# Fitting a minibinder to a CDGSH zinc-finger domain

A surface that mixes charged and nonpolar groups poses an awkward chemical problem. Covering the nonpolar parts is generally favorable, but every charge or backbone group buried along the way gives up its water and needs a new partner. The site considered here, on the Zn-finger domain of a CDGSH type-containing protein from Actinomycetes, is such a surface, with arginines, a lysine, a histidine and acidic residues set among small hydrophobic patches.

The target sequence is: MTVTPCENGPLLLRGAFRLTTHEGEEIDPGRRTVALCRCGASAVKPFCDGSHKAIGFVAPSGAEVAPREDPPPDGAPT

The starting design, a 79-residue minibinder, is: SRYMKVRAIKRLIRREADRLVRRMGVKNLGYIYQILIAIAEDEVERLGLSPVDLDEAINHIDDVIYEHKKEAARRAAAQ

Predicted structure:
């Protein structure tokens, strides 16, 4: 399976995946490819409904900050 | 050509969006969005196109859905 952030849009899931609630209940999206909301504005969460366009959501396809185990250094503590 | 194939996908997306809105109503635009994503992915694959071309098709889906949301809002305000 793959997860691809669309430019300024949803997370696109393709391939073999299971979608569940936080309690483990299965959510059937009815298809092999789904778009999940990452902008927070969808009326049908967790699924995207295109609201990201209406609110002017901006987020790149790539990572803005690489995930890491430690917080990034700031003003360089001594 | 690649350009003509992408144009064909954009026309298909708009046609299917209009058809689905007529059938299912604007209250179902969330479901319609997911259907259009699947159509775009299938067509990009069928025509041997690339992830960049899929990105362009999805941007078109975003525009088309936004247009329908605006039209629905205009009609609601006129009633």
């Amino acid at each position: 399976m793959t997860v691809t952030p669309c430019e300024n849009g949803p997370l696109l899931l393709r391939g073999a995946f299971r979608l569940t609630t936080h309690e483990g209940e299965e959510i059937d999206p009815g298809r092999r490819t789904v778009a999940l909301c990452r902008c927070g504005a969808s009326a049908v969460k967790p699924f995207c409904d295109g609201s990201h366009k209406a609110i002017g959501f901006v987020a790149p396809s790539g990572a803005e900050v690489a995930p890491r185990e430690d917080p990034p250094p700031d003003g360089a503590p001594t | 050509s690649r350009y003509m194939k992408v144009r064909a996908i954009k026309r298909l997306i708009r046609r299917e969006a209009d058809r689905l809105v007529r059938r299912m109503g604007v209250k179902n635009l969330g479901y319609i969005y997911q259907i259009l994503i699947a159509i775009a992915e299938d067509e990009v694959e069928r025509l041997g196109l690339s992830p960049v071309d899929l990105d362009e098709a999805i941007n078109h889906i975003d525009d088309v859905i936004y247009e329908h949301k605006k039209e629905a809002a205009r009609r609601a305000a006129a009633q």

All structures and outcomes described here are computed, not measured. The binder meets the target with its second and third helices. Each candidate makes one or two script-chosen edits to the baseline, meaning the best design so far, and is compared with it.

## 1. Lys69→Arg

Q: Is Lys69→Arg harmful or helpful?

A: Helpful, by prediction. On binder helix 3, Lys69 forms a salt bridge with target Asp49 and hydrogen-bonds to that residue's backbone and to target Ser51. Arginine keeps the Asp49 interactions and gives up Ser51. Its broad guanidinium group may be better shaped to engage a carboxylate and the backbone together. Arg69 joins the baseline.

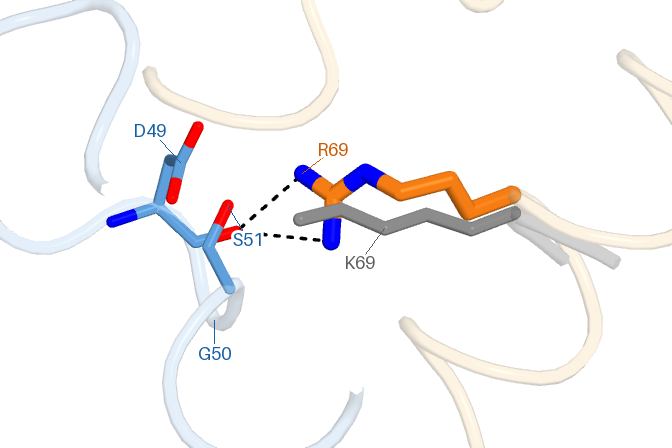
Lys69→Arg, with the old side chain in gray, the new one in orange and target Asp49, Gly50 and Ser51 in blue. The close-ups each come from a single predicted structure, whose polar contacts are dashed; the description keeps to bonds found in a majority of the models.

## 2. Tyr33→Gln

Q: Which way does Tyr33→Gln shift affinity for the target?

A: Downward; predicted affinity drops sharply. Tyr33, on binder helix 2, lies against target Cys48, Asp49, Gly50 and His52. With glutamine, the binder cannot be placed reliably. A flat aromatic ring probably covers this loop in a way that a flexible polar chain cannot.

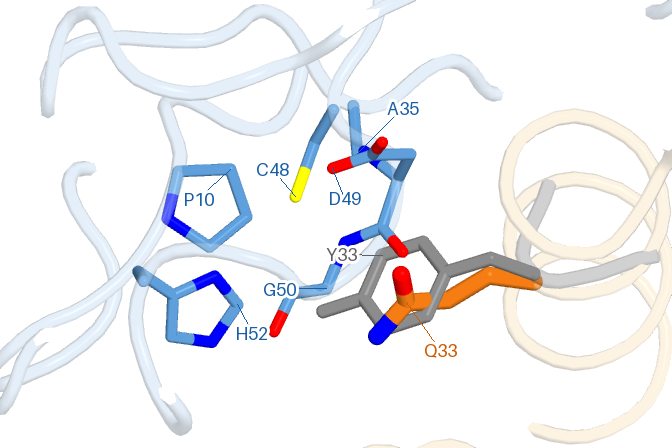
Tyr33→Gln, overlaid on the baseline pose, near target Cys48, Asp49, Gly50 and His52.

## 3. Asp62→Asn

Q: Is the Asp62→Asn variant a stronger binder?

A: No, it is predicted to be much weaker. Asp62, on binder helix 3, hydrogen-bonds to target His52 and rests against both it and Lys53. The variant has no dependable bound structure. Asparagine is nearly the same size but neutral, which suggests that the negative charge matters here.

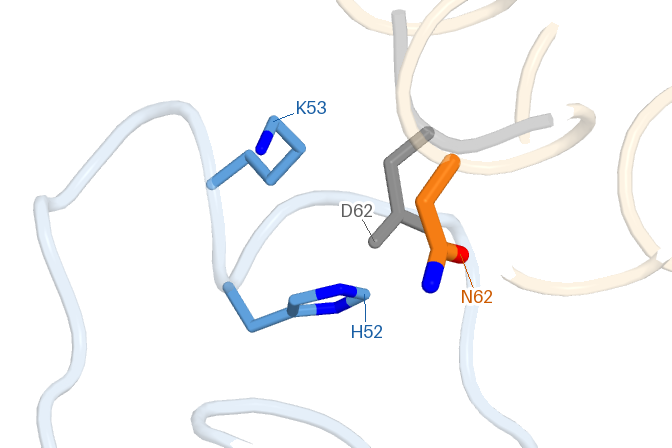
Asp62→Asn beside target His52 and Lys53.

## 4. Gly30→Asn/Arg69→Thr

Q: Does Gly30→Asn/Arg69→Thr harm or help?

A: It harms predicted binding severely. Gly30, on binder helix 2, only grazes target Val44, Cys48 and Asp49, while binder Arg69 pairs with that aspartate. After the edits, the binding geometry is uncertain. Asparagine may crowd the loop and threonine cannot form a salt bridge, but their effects cannot be separated here.

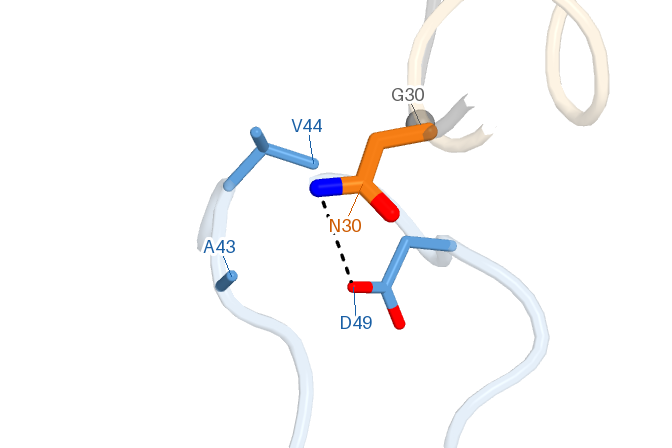
Gly30→Asn near target Ala43, Val44 and Asp49.

## 5. Ile65→Arg

Q: In which direction does Ile65→Arg move affinity?

A: Downward, and by a wide computed margin. Ile65, on binder helix 3, makes only glancing contact with target Asp49. An arginine near an aspartate looks attractive, yet no convincing complex emerges. So slight a contact does not explain the result; isoleucine may be supporting the binder's own fold.

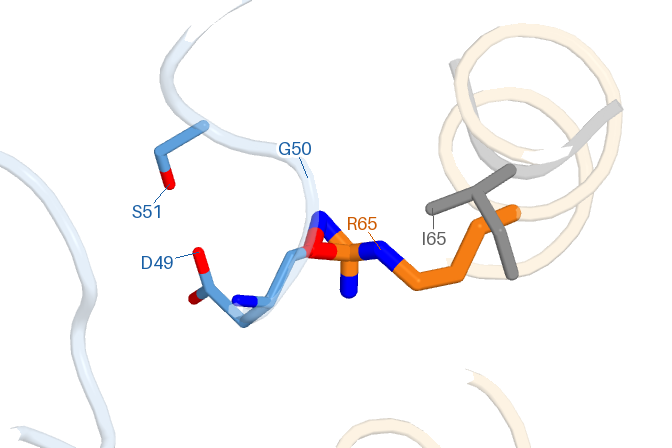
Ile65→Arg near target Asp49, Gly50 and Ser51.

## 6. Leu54→Gln

Q: Does Leu54→Gln make a stronger binder?

A: No, it is expected to bind about as well. Leu54, on binder helix 3, brushes target Leu12 and Arg14, and glutamine brushes only Arg14. Elsewhere, binder Asp42 gains a salt bridge to target Arg32, while binder Asp62 loses its packing against target Lys53. This lightly engaged position seems to tolerate a polar residue. The baseline keeps leucine.

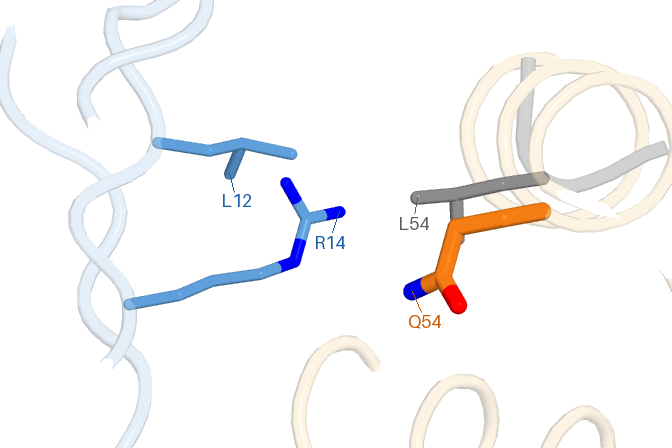
Leu54→Gln beside target Leu12 and Arg14.

## 7. Tyr33→Glu/Ala38→Leu

Q: Is Tyr33→Glu/Ala38→Leu harmful or helpful?

A: Very harmful, according to the prediction. On binder helix 2, Tyr33 covers target Cys48 through Gly50 and His52, while Ala38 just reaches target Arg31. The variant's placement is unresolved. Replacing the ring with an acid near target Asp49 is a plausible cause, in line with candidate 2, though the leucine may contribute.

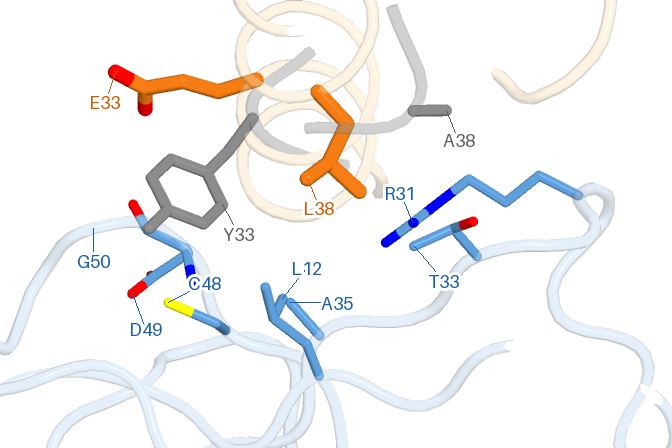
Tyr33→Glu/Ala38→Leu with target Arg31, Thr33, Cys48, Asp49 and Gly50.

## 8. Gly30→Ser/Tyr66→Trp

Q: Which way does Gly30→Ser/Tyr66→Trp shift affinity?

A: Downward; modelled affinity falls steeply. Binder Gly30 sits at the fringe of target Val44, Cys48 and Asp49, and Tyr66, on binder helix 3, leans on target Lys53 and Ala54. No trustworthy arrangement is found for the variant. Both edits add bulk, and either could spoil the fit.

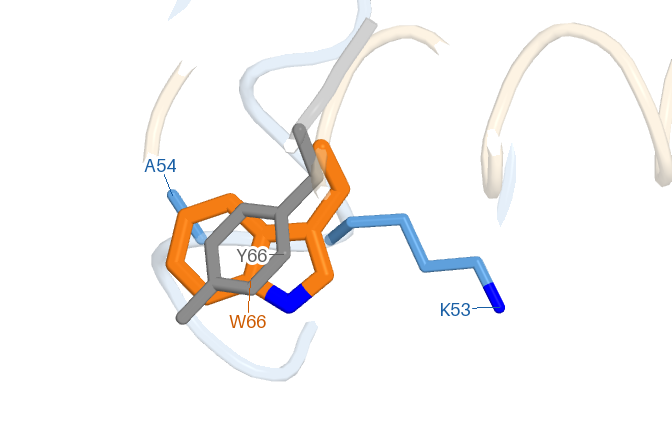
Tyr66→Trp beside target Lys53 and Ala54.

## 9. Arg69→Ser

Q: Is the Arg69→Ser variant a stronger binder?

A: No, it is predicted to be weaker. Binder Arg69 holds target Asp49 through a salt bridge and a backbone hydrogen bond, and with serine the complex is too uncertain to read. Short and neutral, serine probably cannot stand in for the long cationic side chain of arginine or lysine.

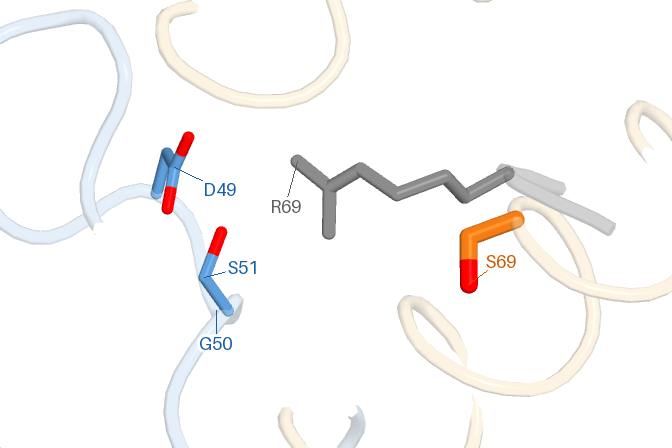
Arg69→Ser near target Asp49, Gly50 and Ser51.

## 10. Ile37→Tyr

Q: Does Ile37→Tyr harm or help?

A: It does considerable harm to computed binding. Ile37, on binder helix 2, lightly contacts target Leu12, Thr33 and Ala35, and the tyrosine variant finds no well-defined position on the target. Light contact need not mean spare room: the larger ring may not fit between the helix and these strands.

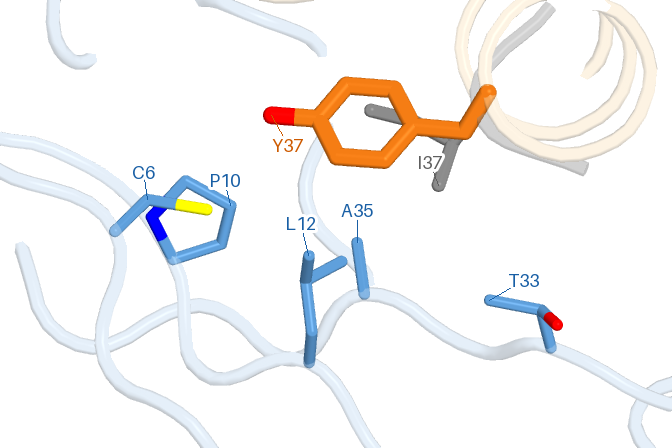
Ile37→Tyr among target Cys6, Pro10, Leu12, Thr33 and Ala35.

## 11. Gln34→Asn

Q: Does Gln34→Asn move affinity up or down?

A: Down, with a large predicted loss. Gln34, on binder helix 2, hydrogen-bonds to the backbone of target Ala35 and Cys48 and nestles against target Arg31, Ala35 and Phe47. The variant cannot be positioned with confidence. Asparagine carries the same amide on a chain one carbon shorter, so it probably falls short of those backbone groups.

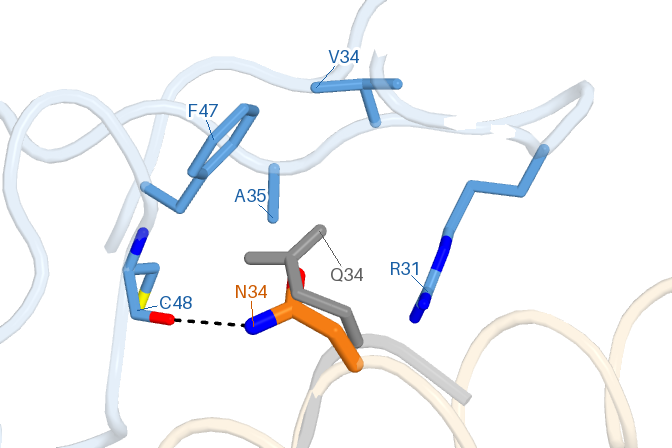
Gln34→Asn with target Arg31, Ala35, Phe47 and Cys48.

## 12. Ala38→Glu/Asp55→Asn

Q: Is the Ala38→Glu/Asp55→Asn variant a stronger binder?

A: Yes, it is predicted to be stronger. Where binder Ala38 scarcely meets target Arg31, glutamate lies along it and forms a salt bridge. On binder helix 3, residue 55 only skims target Glu7, before and after. The new ion pair is the visible gain, but removing a negative charge near Glu7 could also help. Both edits enter the baseline.

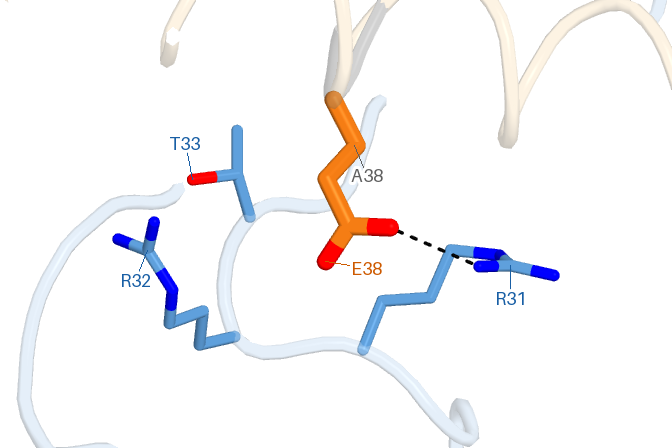
Ala38→Glu beside target Arg31, Arg32 and Thr33.

## 13. Tyr33→Lys/Asp62→Glu

Q: Is Tyr33→Lys/Asp62→Glu harmful or helpful?

A: Strongly harmful, as modelled. Binder Tyr33 lies over target Cys48 through Gly50 and His52, and binder Asp62 hydrogen-bonds to the same histidine. The variant gives no reliable picture of the interface. Losing the ring, lengthening the acid or both could be responsible.

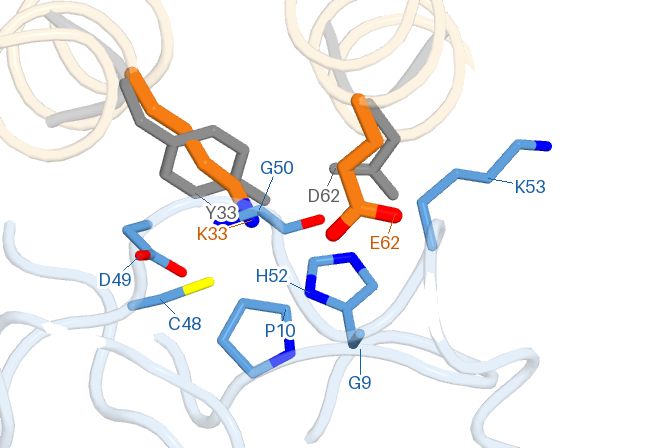
Tyr33→Lys/Asp62→Glu, overlaid on the baseline pose, with target Cys48, Asp49, Gly50, His52 and Lys53.

## 14. Asp62→Glu

Q: Which way does Asp62→Glu alone shift affinity?

A: Downward; expected affinity is far lower. Binder Asp62 sits against target His52 and hydrogen-bonds to it, whereas glutamate leaves the binding mode in doubt. Candidate 3 keeps the size and removes the charge, while this one keeps the charge and adds length. Together they suggest that the position needs both of aspartate's properties.

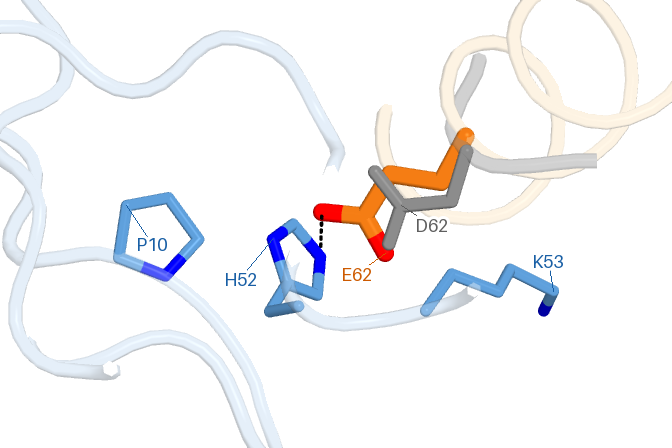
Asp62→Glu near target Pro10, His52 and Lys53.

## 15. Ile58→Val/Tyr66→Leu

Q: Does Ile58→Val/Tyr66→Leu make a stronger binder?

A: Yes, computed binding is stronger. Both side chains, on binder helix 3, shrink yet keep their partners: target Cys6 for Val58, and target Lys53 and Ala54 for Leu66. Binder Ile37 and Leu54 now settle against target Leu12, and binder Asn55 hydrogen-bonds to the backbone of target Glu7. Less bulk may let the helices seat more closely, though neither edit can be credited alone. Both are carried forward.

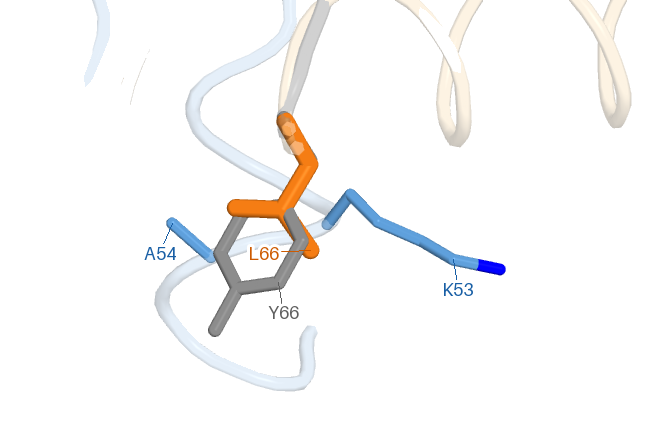
Tyr66→Leu beside target Lys53 and Ala54.

## 16. Leu66→Lys

Q: Is Leu66→Lys harmful or helpful?

A: Harmful, by prediction. Binder Leu66 contacts target Lys53 and Ala54, but lysine retains only Lys53. A salt bridge appears between binder Asp42 and target Arg14, apparently without making up the difference. Reduced nonpolar packing and neighboring positive charges are the likely costs, and the baseline keeps leucine.

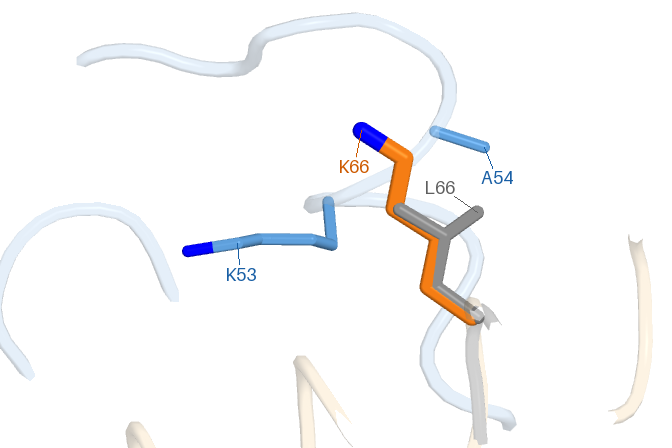
Leu66→Lys beside target Lys53 and Ala54.

## 17. Glu41→Ala

Q: In which direction does Glu41→Ala move affinity?

A: Upward; predicted affinity rises. Glu41, on binder helix 2, rests against target Arg14 and Thr33 and forms a salt bridge with the arginine. Alanine loses the bridge but keeps the packing. Binder Asp42 now pairs with target Arg14, and binder Glu38 gains contact with target Thr33. The smaller residue may allow a snugger fit while its neighbor supplies the charge. Ala41 joins the baseline.

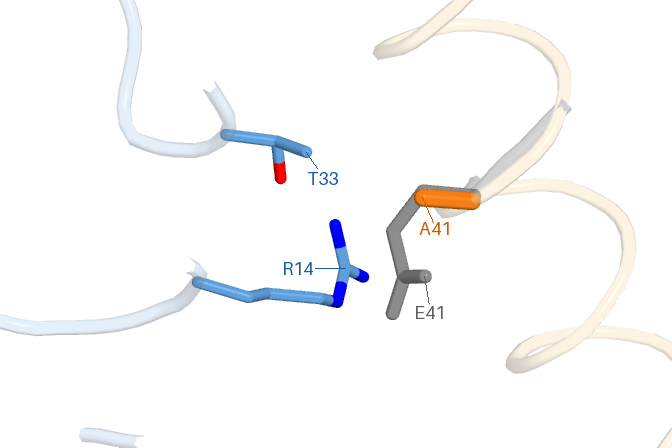
Glu41→Ala beside target Arg14 and Thr33.

## The resulting design

Candidate 17 is the best design of the series and is predicted to bind far better than the start. It carries Ala38→Glu/Glu41→Ala/Asp55→Asn/Ile58→Val/Tyr66→Leu/Lys69→Arg.

Its sequence is: SRYMKVRAIKRLIRREADRLVRRMGVKNLGYIYQILIEIAADEVERLGLSPVDLNEAVNHIDDVILEHRKEAARRAAAQ

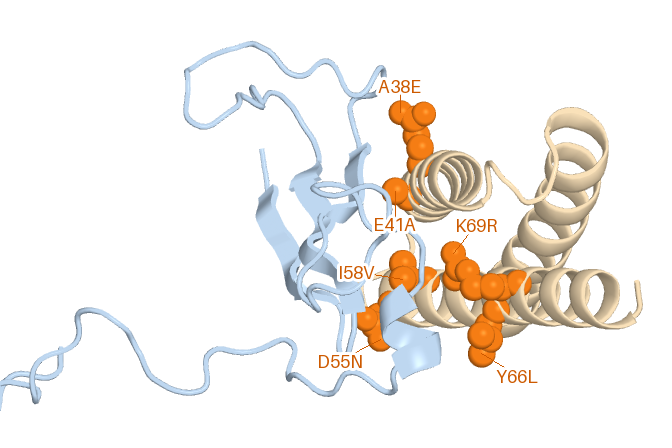
The whole final complex, with the target in pale blue, the binder in pale orange and the side chains that differ from the start as orange spheres.

## What this target wants from a binder

The predictions favor a precise match to the target stretch from Cys48 to His52. On the binder, that means the aromatic ring of Tyr33 over the loop, an amide with the reach of Gln34 for the target backbone, and the short acid Asp62 at the histidine. A long cation at binder position 69 suits target Asp49, with arginine preferred to lysine.

Toward target Arg14, Arg31 and Arg32, the favored design presents the acids Glu38, Asp42 and Glu45, with a small Ala41 among them. Modest aliphatic side chains supply nonpolar packing: binder Ile37 and Leu54 on target Leu12, binder Val58 on target Cys6, and binder Leu66 on target Lys53 and Ala54. Binder Asn55 meets the backbone of target Glu7, and binder Asp63 pairs with target Lys53.

On the binder, the predictions disfavor trading the ring at 33 for a polar chain, shortening 34 or 69, and neutralizing or lengthening 62. They also argue against tyrosine at 37, arginine at 65 and lysine at 66. Gly30 is safest left alone, although its replacements appear only alongside other edits.